The binder covers a surface of a Fur family transcriptional regulator, the bacterial peroxide stress response regulator, that runs from a small hydrophobic patch, across the start of a helix flanked by arginines, to a loop carrying proline and threonine.

Target sequence: MKSADKTHYDKPAEKLSIKQLSTILTQRGIRPSQQRLMILEYLMTHRSHPSVDMIYSALLGEVPTLSRATVYNTLNLFLEAGLVKALDIVENESRYDIVTTTHGHFKCKVCGNIFNFGVDETAMDTGDLSGFEVEEKNVYFKGICPTCLKRSRKK

Starting binder, a 66-residue helical minibinder: SDEDELRFDLLEEDLDDMAEQTLPTRDWDGLGRKMERHIHKMFSSPELVRRAMAIAARVLAEAMAQ

Here is the predicted structure of the unmutated complex.
């Protein structure tokens, strides 16, 4: 346990300030707006690989004036700026994640959830791509998650 | 305050986006109501609401002139 955190009230965990979030956007040539900051913050705090509809539904209660167009256009701005990437793990539906180092994604075929896992980048190297410029590496697994396996075995 | 000025800058960008999304339909009455609802959600002080509504009126007038 880390003893530096003495506060246990209902006070929210520290989040990036509006100024910090604004700086992330301005450093990438995106003009900050309140709705753009809320979408960025959502992606940074919810690593669930959301779709446009998931982001829209999650934020609509806080921002009743939010439109799907705003979410879609904001995600396109973030994609163009390299803040997020689109994941190819779900057929016919774009999923989004904040750009990080190369990592793995596991899709459970029963519940549909996508889980992140760590991947050793050196294990992904192959001599078959000698002389190629590789811009992105991803590992995609499909199967059944532990929760769904446990439910299946209890029958 | 400096925090309030940042909030107004962020608001204006949201309002500009809303106005741009309204250009195809030119539903200016609908835009005005949406801006007002947005501002009352985001600001609670009567003084801050008054300032925010002034920004909205300017953005709306500029959009209508296009």

Binder helix 1 lies along target I18, K19 and R31 to L37 and reaches target S67 and T70, while helix 2 faces target Q34, Q35, P64 and T65. Nothing here is measured: both structures and outcomes come from a prediction model. Each variant is built on and compared with the baseline, the best design so far. Residues belong to the binder unless marked as the target's.

## Variant 1: K41Q

The predicted effect of K41Q is strongly favorable for binding. Lysine and glutamine at this helix 2 position both rest against target P64, so the contacts do not explain the gain. Possibly an uncharged side chain sits more comfortably beside the proline ring. This variant becomes the baseline.

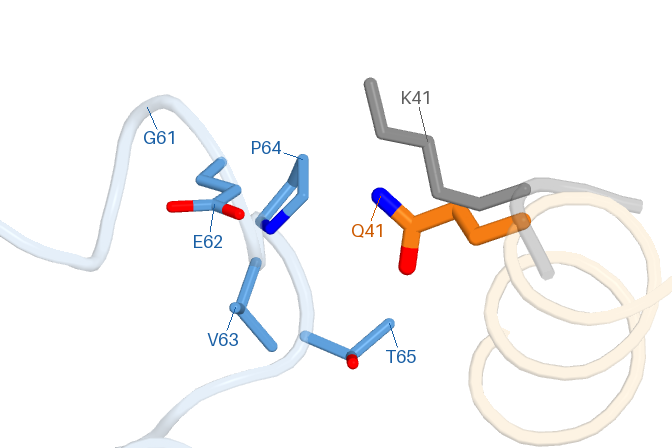
K41Q beside target P64 and T65, with the old side chain gray, the new one orange and target residues blue. Each close-up shows one of several predicted models, with close polar atoms joined by dashes; a bond that most other predictions lack is treated as absent in the text.

## Variant 2: E3V

In the E3V variant, the modelled interaction with the target is greatly weakened. E3, early in helix 1, has no lasting contact with the target, yet the mutant cannot be placed reliably. The cause may be indirect, since glutamate suits the start of a helix better than valine does. E3 stays.

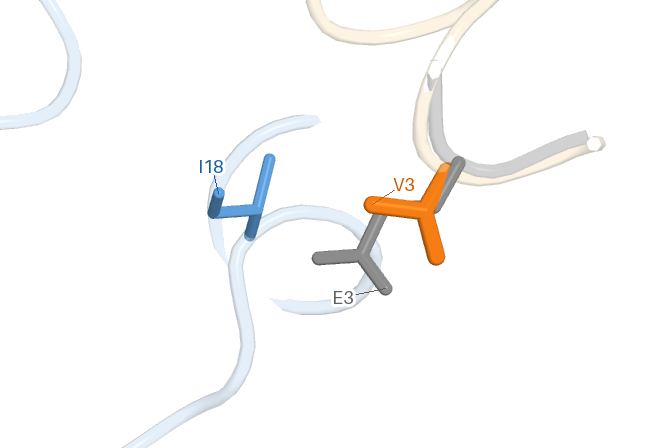
E3V laid onto the baseline pose, with target I18.

## Variant 3: E13R

The binder is changed by E13R, and severe impairment of binding is predicted. E13, on helix 1, lies against target R31, P32 and S33 and forms salt bridges with target R31 and R36. With arginine, no dependable complex emerges, plausibly because a long cation crowds and repels those arginines. The mutation is dropped.

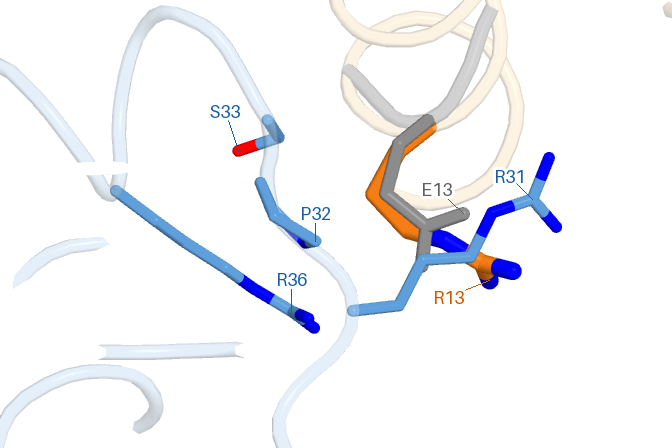
E13R with target R31, P32, S33 and R36.

## Variant 4: Q41I+A52G

Benchmarked against the baseline, Q41I+A52G ranks higher for predicted binding. I41 keeps the contact with target P64, while position 52, in helix 3, has no steady partner on the target before or after. A hydrophobic side chain may suit the proline ring better, but neither mutation is tested alone. Both are carried forward.

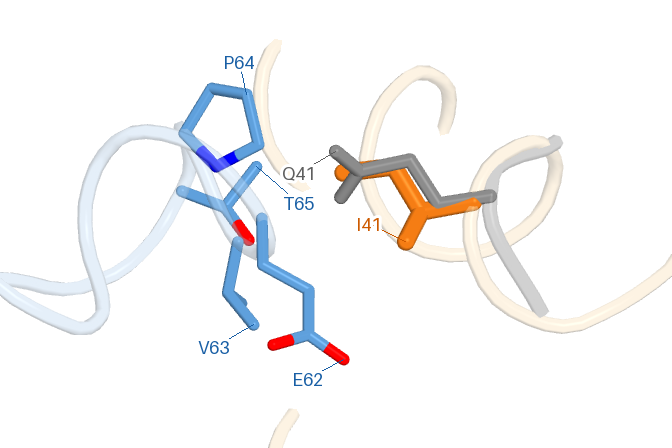
Q41I with target E62, V63, P64 and T65.

## Variant 5: E13D

Variant E13D is computed to be strongly affinity-lowering. Aspartate keeps the charge that pairs E13 with target R31 and R36, yet the binder's placement becomes uncertain. Negative charge is evidently not enough here. The shorter side chain may hold its carboxylate awkwardly, and aspartate is also a poorer helix former. The baseline stands.

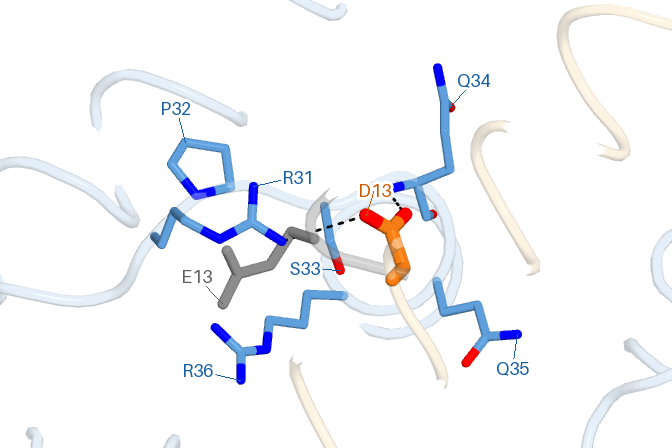
E13D with target R31 through R36.

## Variant 6: Q21I

If we introduce Q21I, we expect much looser binding. Q21, late in helix 1, hydrogen-bonds to target S67 and T70. Isoleucine cannot partner these hydroxyl-bearing residues, which may be why the model finds no convincing complex. Q21 is retained.

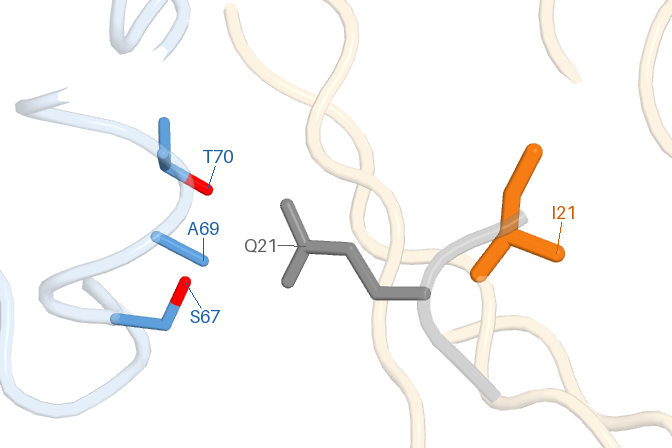
Q21I laid onto the baseline pose, with target S67, A69 and T70.

## Variant 7: D14A+R37G

The computed effect of D14A+R37G is strongly unfavorable for binding. D14 hydrogen-bonds to target S33 and the backbone of target Q34 and Q35, where exposed amides at the start of a helix suit a carboxylate. R37, on helix 2, leans on target P64 and T65. The double mutant has no reliable binding mode and is discarded, without showing how much each loss contributes.

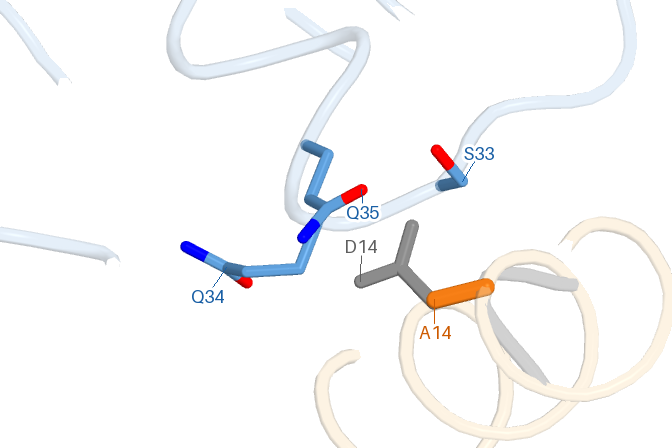
D14A laid onto the baseline pose, with target S33, Q34 and Q35.

## Variant 8: H38S

In the H38S variant, the predicted interaction is much weaker. H38, on helix 2, fits against target Q35 and T65 and hydrogen-bonds to the latter. Serine is probably too short to span these residues, and the docking becomes uncertain. H38 stays.

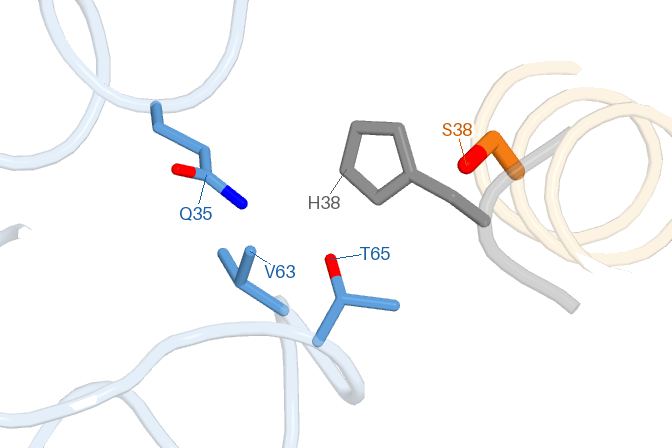
H38S with target Q35, V63 and T65.

## Variant 9: L6W+L10S

The binder is changed by L6W+L10S, and modelled binding is heavily impaired. On helix 1, L6 touches target I18 and K19, while L10 nestles among target P32, S33, Q34 and L37. The variant cannot be positioned with confidence. Tryptophan may be too bulky, serine too small and polar, or both. Neither is kept.

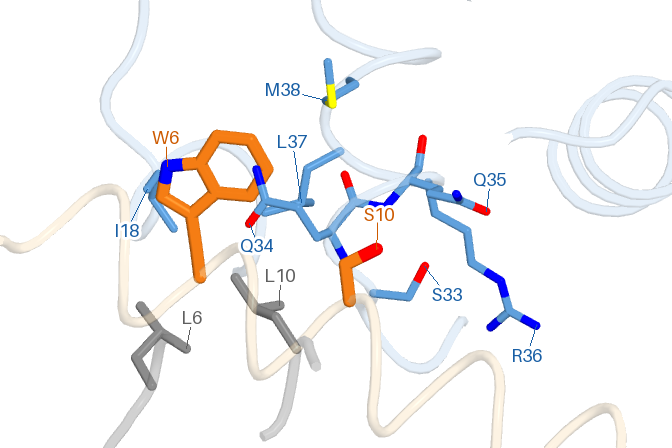
L6W+L10S laid onto the baseline pose, with target I18, S33, Q34 and L37.

## Variant 10: M18G

Against the baseline, M18G ranks far lower for predicted binding. M18 only grazes target Q35 and T65, so its direct contacts hardly explain why a well-defined complex is lost. Methionine may support the binder's own packing, and glycine could also loosen helix 1. The baseline is unchanged.

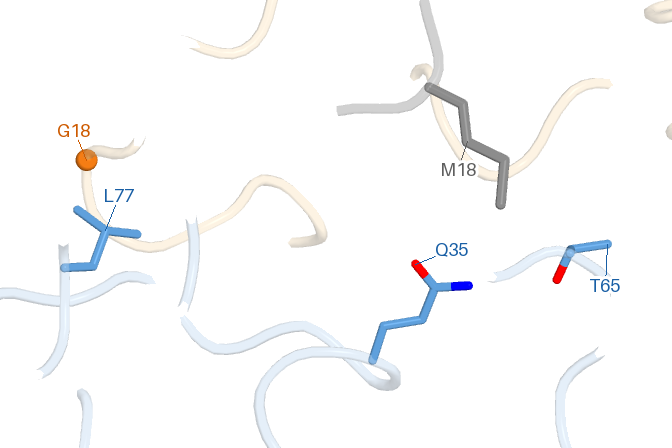
M18G laid onto the baseline pose, with target Q35, T65 and L77.

## Variant 11: H38E

Variant H38E is predicted to be sharply affinity-lowering. Where histidine contacts target Q35 and T65, glutamate yields no trustworthy arrangement. Together with H38S, this suggests that polarity alone cannot replace the ring's shape and hydrogen-bonding geometry. The baseline keeps H38.

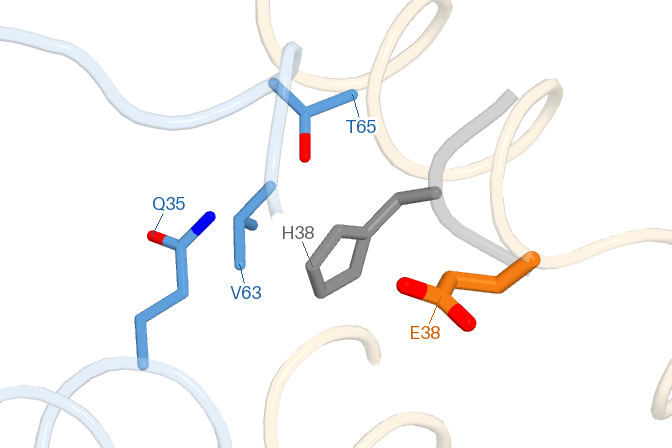
H38E laid onto the baseline pose, with target Q35, V63 and T65.

## Variant 12: L10T

If we introduce L10T, the model gives far looser binding. L10 fills the space by target P32 and L37, and its backbone hydrogen-bonds to that of target Q34. With threonine, the binder has no settled position. As may also hold for serine, a smaller polar side chain probably leaves this patch poorly covered. L10 is retained.

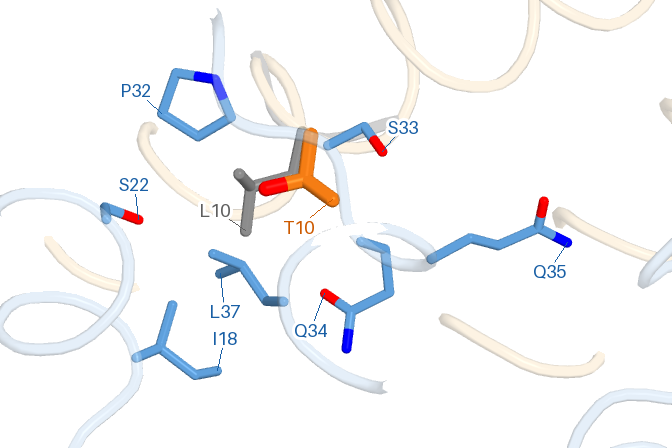
L10T laid onto the baseline pose, with target P32, S33, Q34 and L37.

## Variant 13: R37Q

The modelled effect of R37Q is strongly unfavorable for binding. Arginine lies along target P64 and T65, whereas glutamine leaves the complex poorly defined. Its length or charge may be needed, and glycine supplies neither, so the D14A+R37G result cannot be assigned to D14A alone. R37 stays.

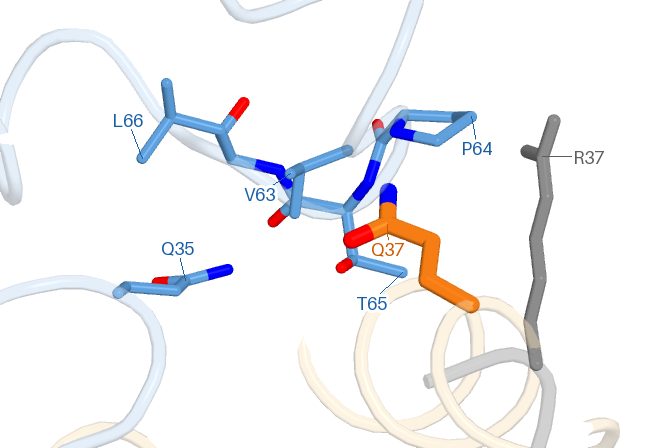
R37Q laid onto the baseline pose, with target Q35, P64 and T65.

## Variant 14: M18Q

In the M18Q variant, the computed interaction is greatly weakened. Glutamine is close to methionine in size and is comfortable in helices, yet it too gives no credible docking. Since M18 only brushes target Q35 and T65, both replacements point to a hydrophobic supporting role for methionine. The mutation is dropped.

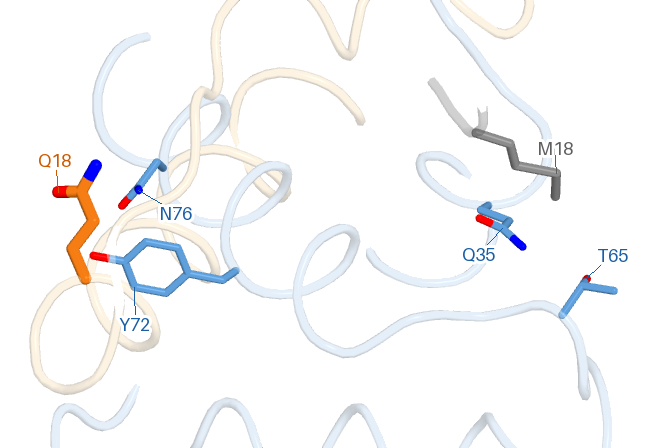
M18Q laid onto the baseline pose, with target Q35, T65, Y72 and N76.

## Variant 15: E13A

The binder is changed by E13A, and enhanced binding is predicted. A13 still touches target R31 and S33 but gives up the contact with target P32 and the salt bridges to target R31 and R36. Nearby D16 now pairs with target R31. Given the arginine and aspartate results, position 13 seems to suit a small, neutral, helix-favoring residue, with a neighbor supplying the charge. This variant becomes the baseline.

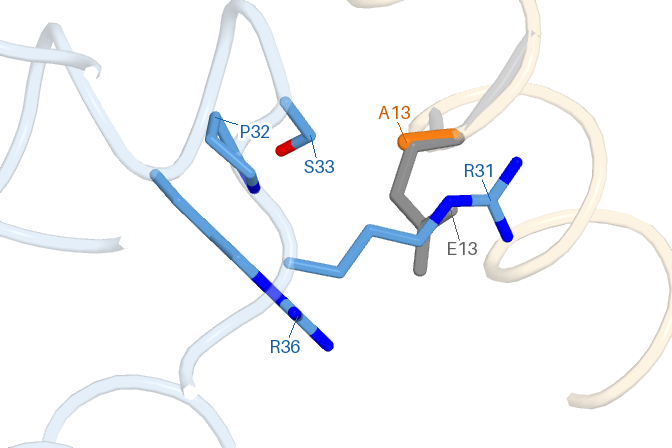
E13A with target R31, P32, S33 and R36.

## Variant 16: D16A+Q21H

Benchmarked against the baseline, D16A+Q21H ranks lower for predicted binding. A16 loses the salt bridge to target R31 and scarcely reaches it. H21 hydrogen-bonds to target N73 instead of target S67 and T70, and D17 trades its salt bridge with target R36 for a hydrogen bond to target T70. The lost charge pairing may outweigh the new bonds, though the mutations' effects are not separated. Neither is kept.

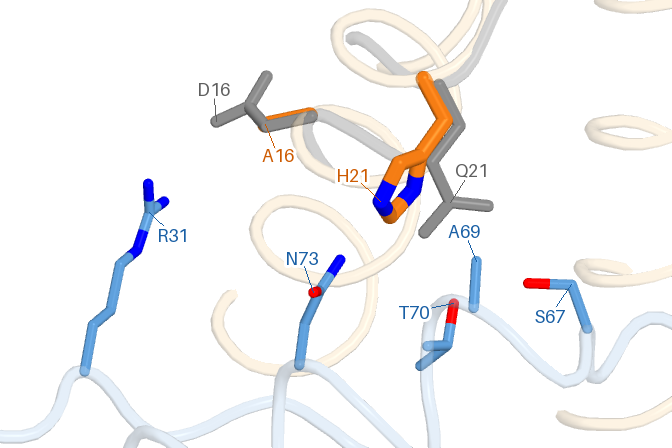
D16A+Q21H with target R31, S67, T70 and N73.

## Variant 17: S45D

Variant S45D is predicted to be roughly affinity-preserving. Neither serine nor aspartate at this loop position makes a persistent contact with the target, which fits the lack of effect. The baseline keeps S45.

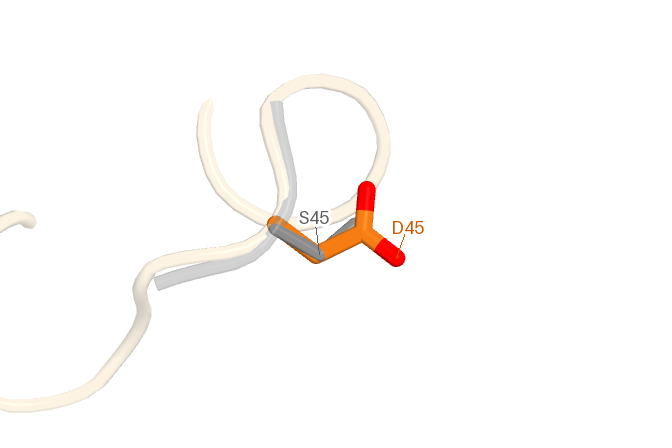
S45D, with no target residue close enough to be drawn.

## What the predictions favor

The best design carries E13A+K41I+A52G relative to the start. It ranks far above the start for predicted binding, and its interface is modelled with confidence.

Final sequence: SDEDELRFDLLEADLDDMAEQTLPTRDWDGLGRKMERHIHIMFSSPELVRRGMAIAARVLAEAMAQ

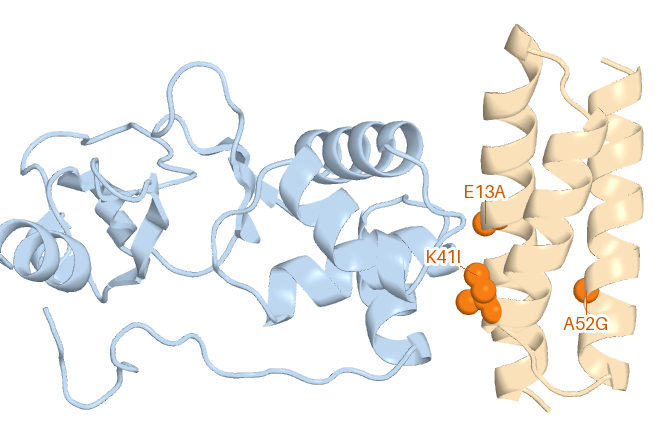
The final complex, with the target pale blue, the binder pale orange and side chains that differ from the start as orange spheres.

On helix 1, the predictions favor leucine at position 10 against target P32 and L37, alanine at 13, acidic D16 and D17 opposite target R31 and R36, and glutamine at 21 bonding to target S67 and T70. L6 covers target I18 and K19, and D14 caps the target helix at Q34 and Q35, although neither is mutated alone. Methionine is preferred at 18 despite its slight contact.

On helix 2, they favor R37 and H38 against the target loop around T65, and an uncharged residue at 41 on target P64, with isoleucine doing best in the company of A52G. K34 and M42, both untested, complete the interface at target T65 and Q34 respectively.

The predictions argue against arginine or aspartate at 13, small or polar replacements for L10 and M18, isoleucine at 21, shortening R37, and removing the H38 ring. Positions without target contacts also need care: S45D is tolerated, but E3V carries a large predicted cost.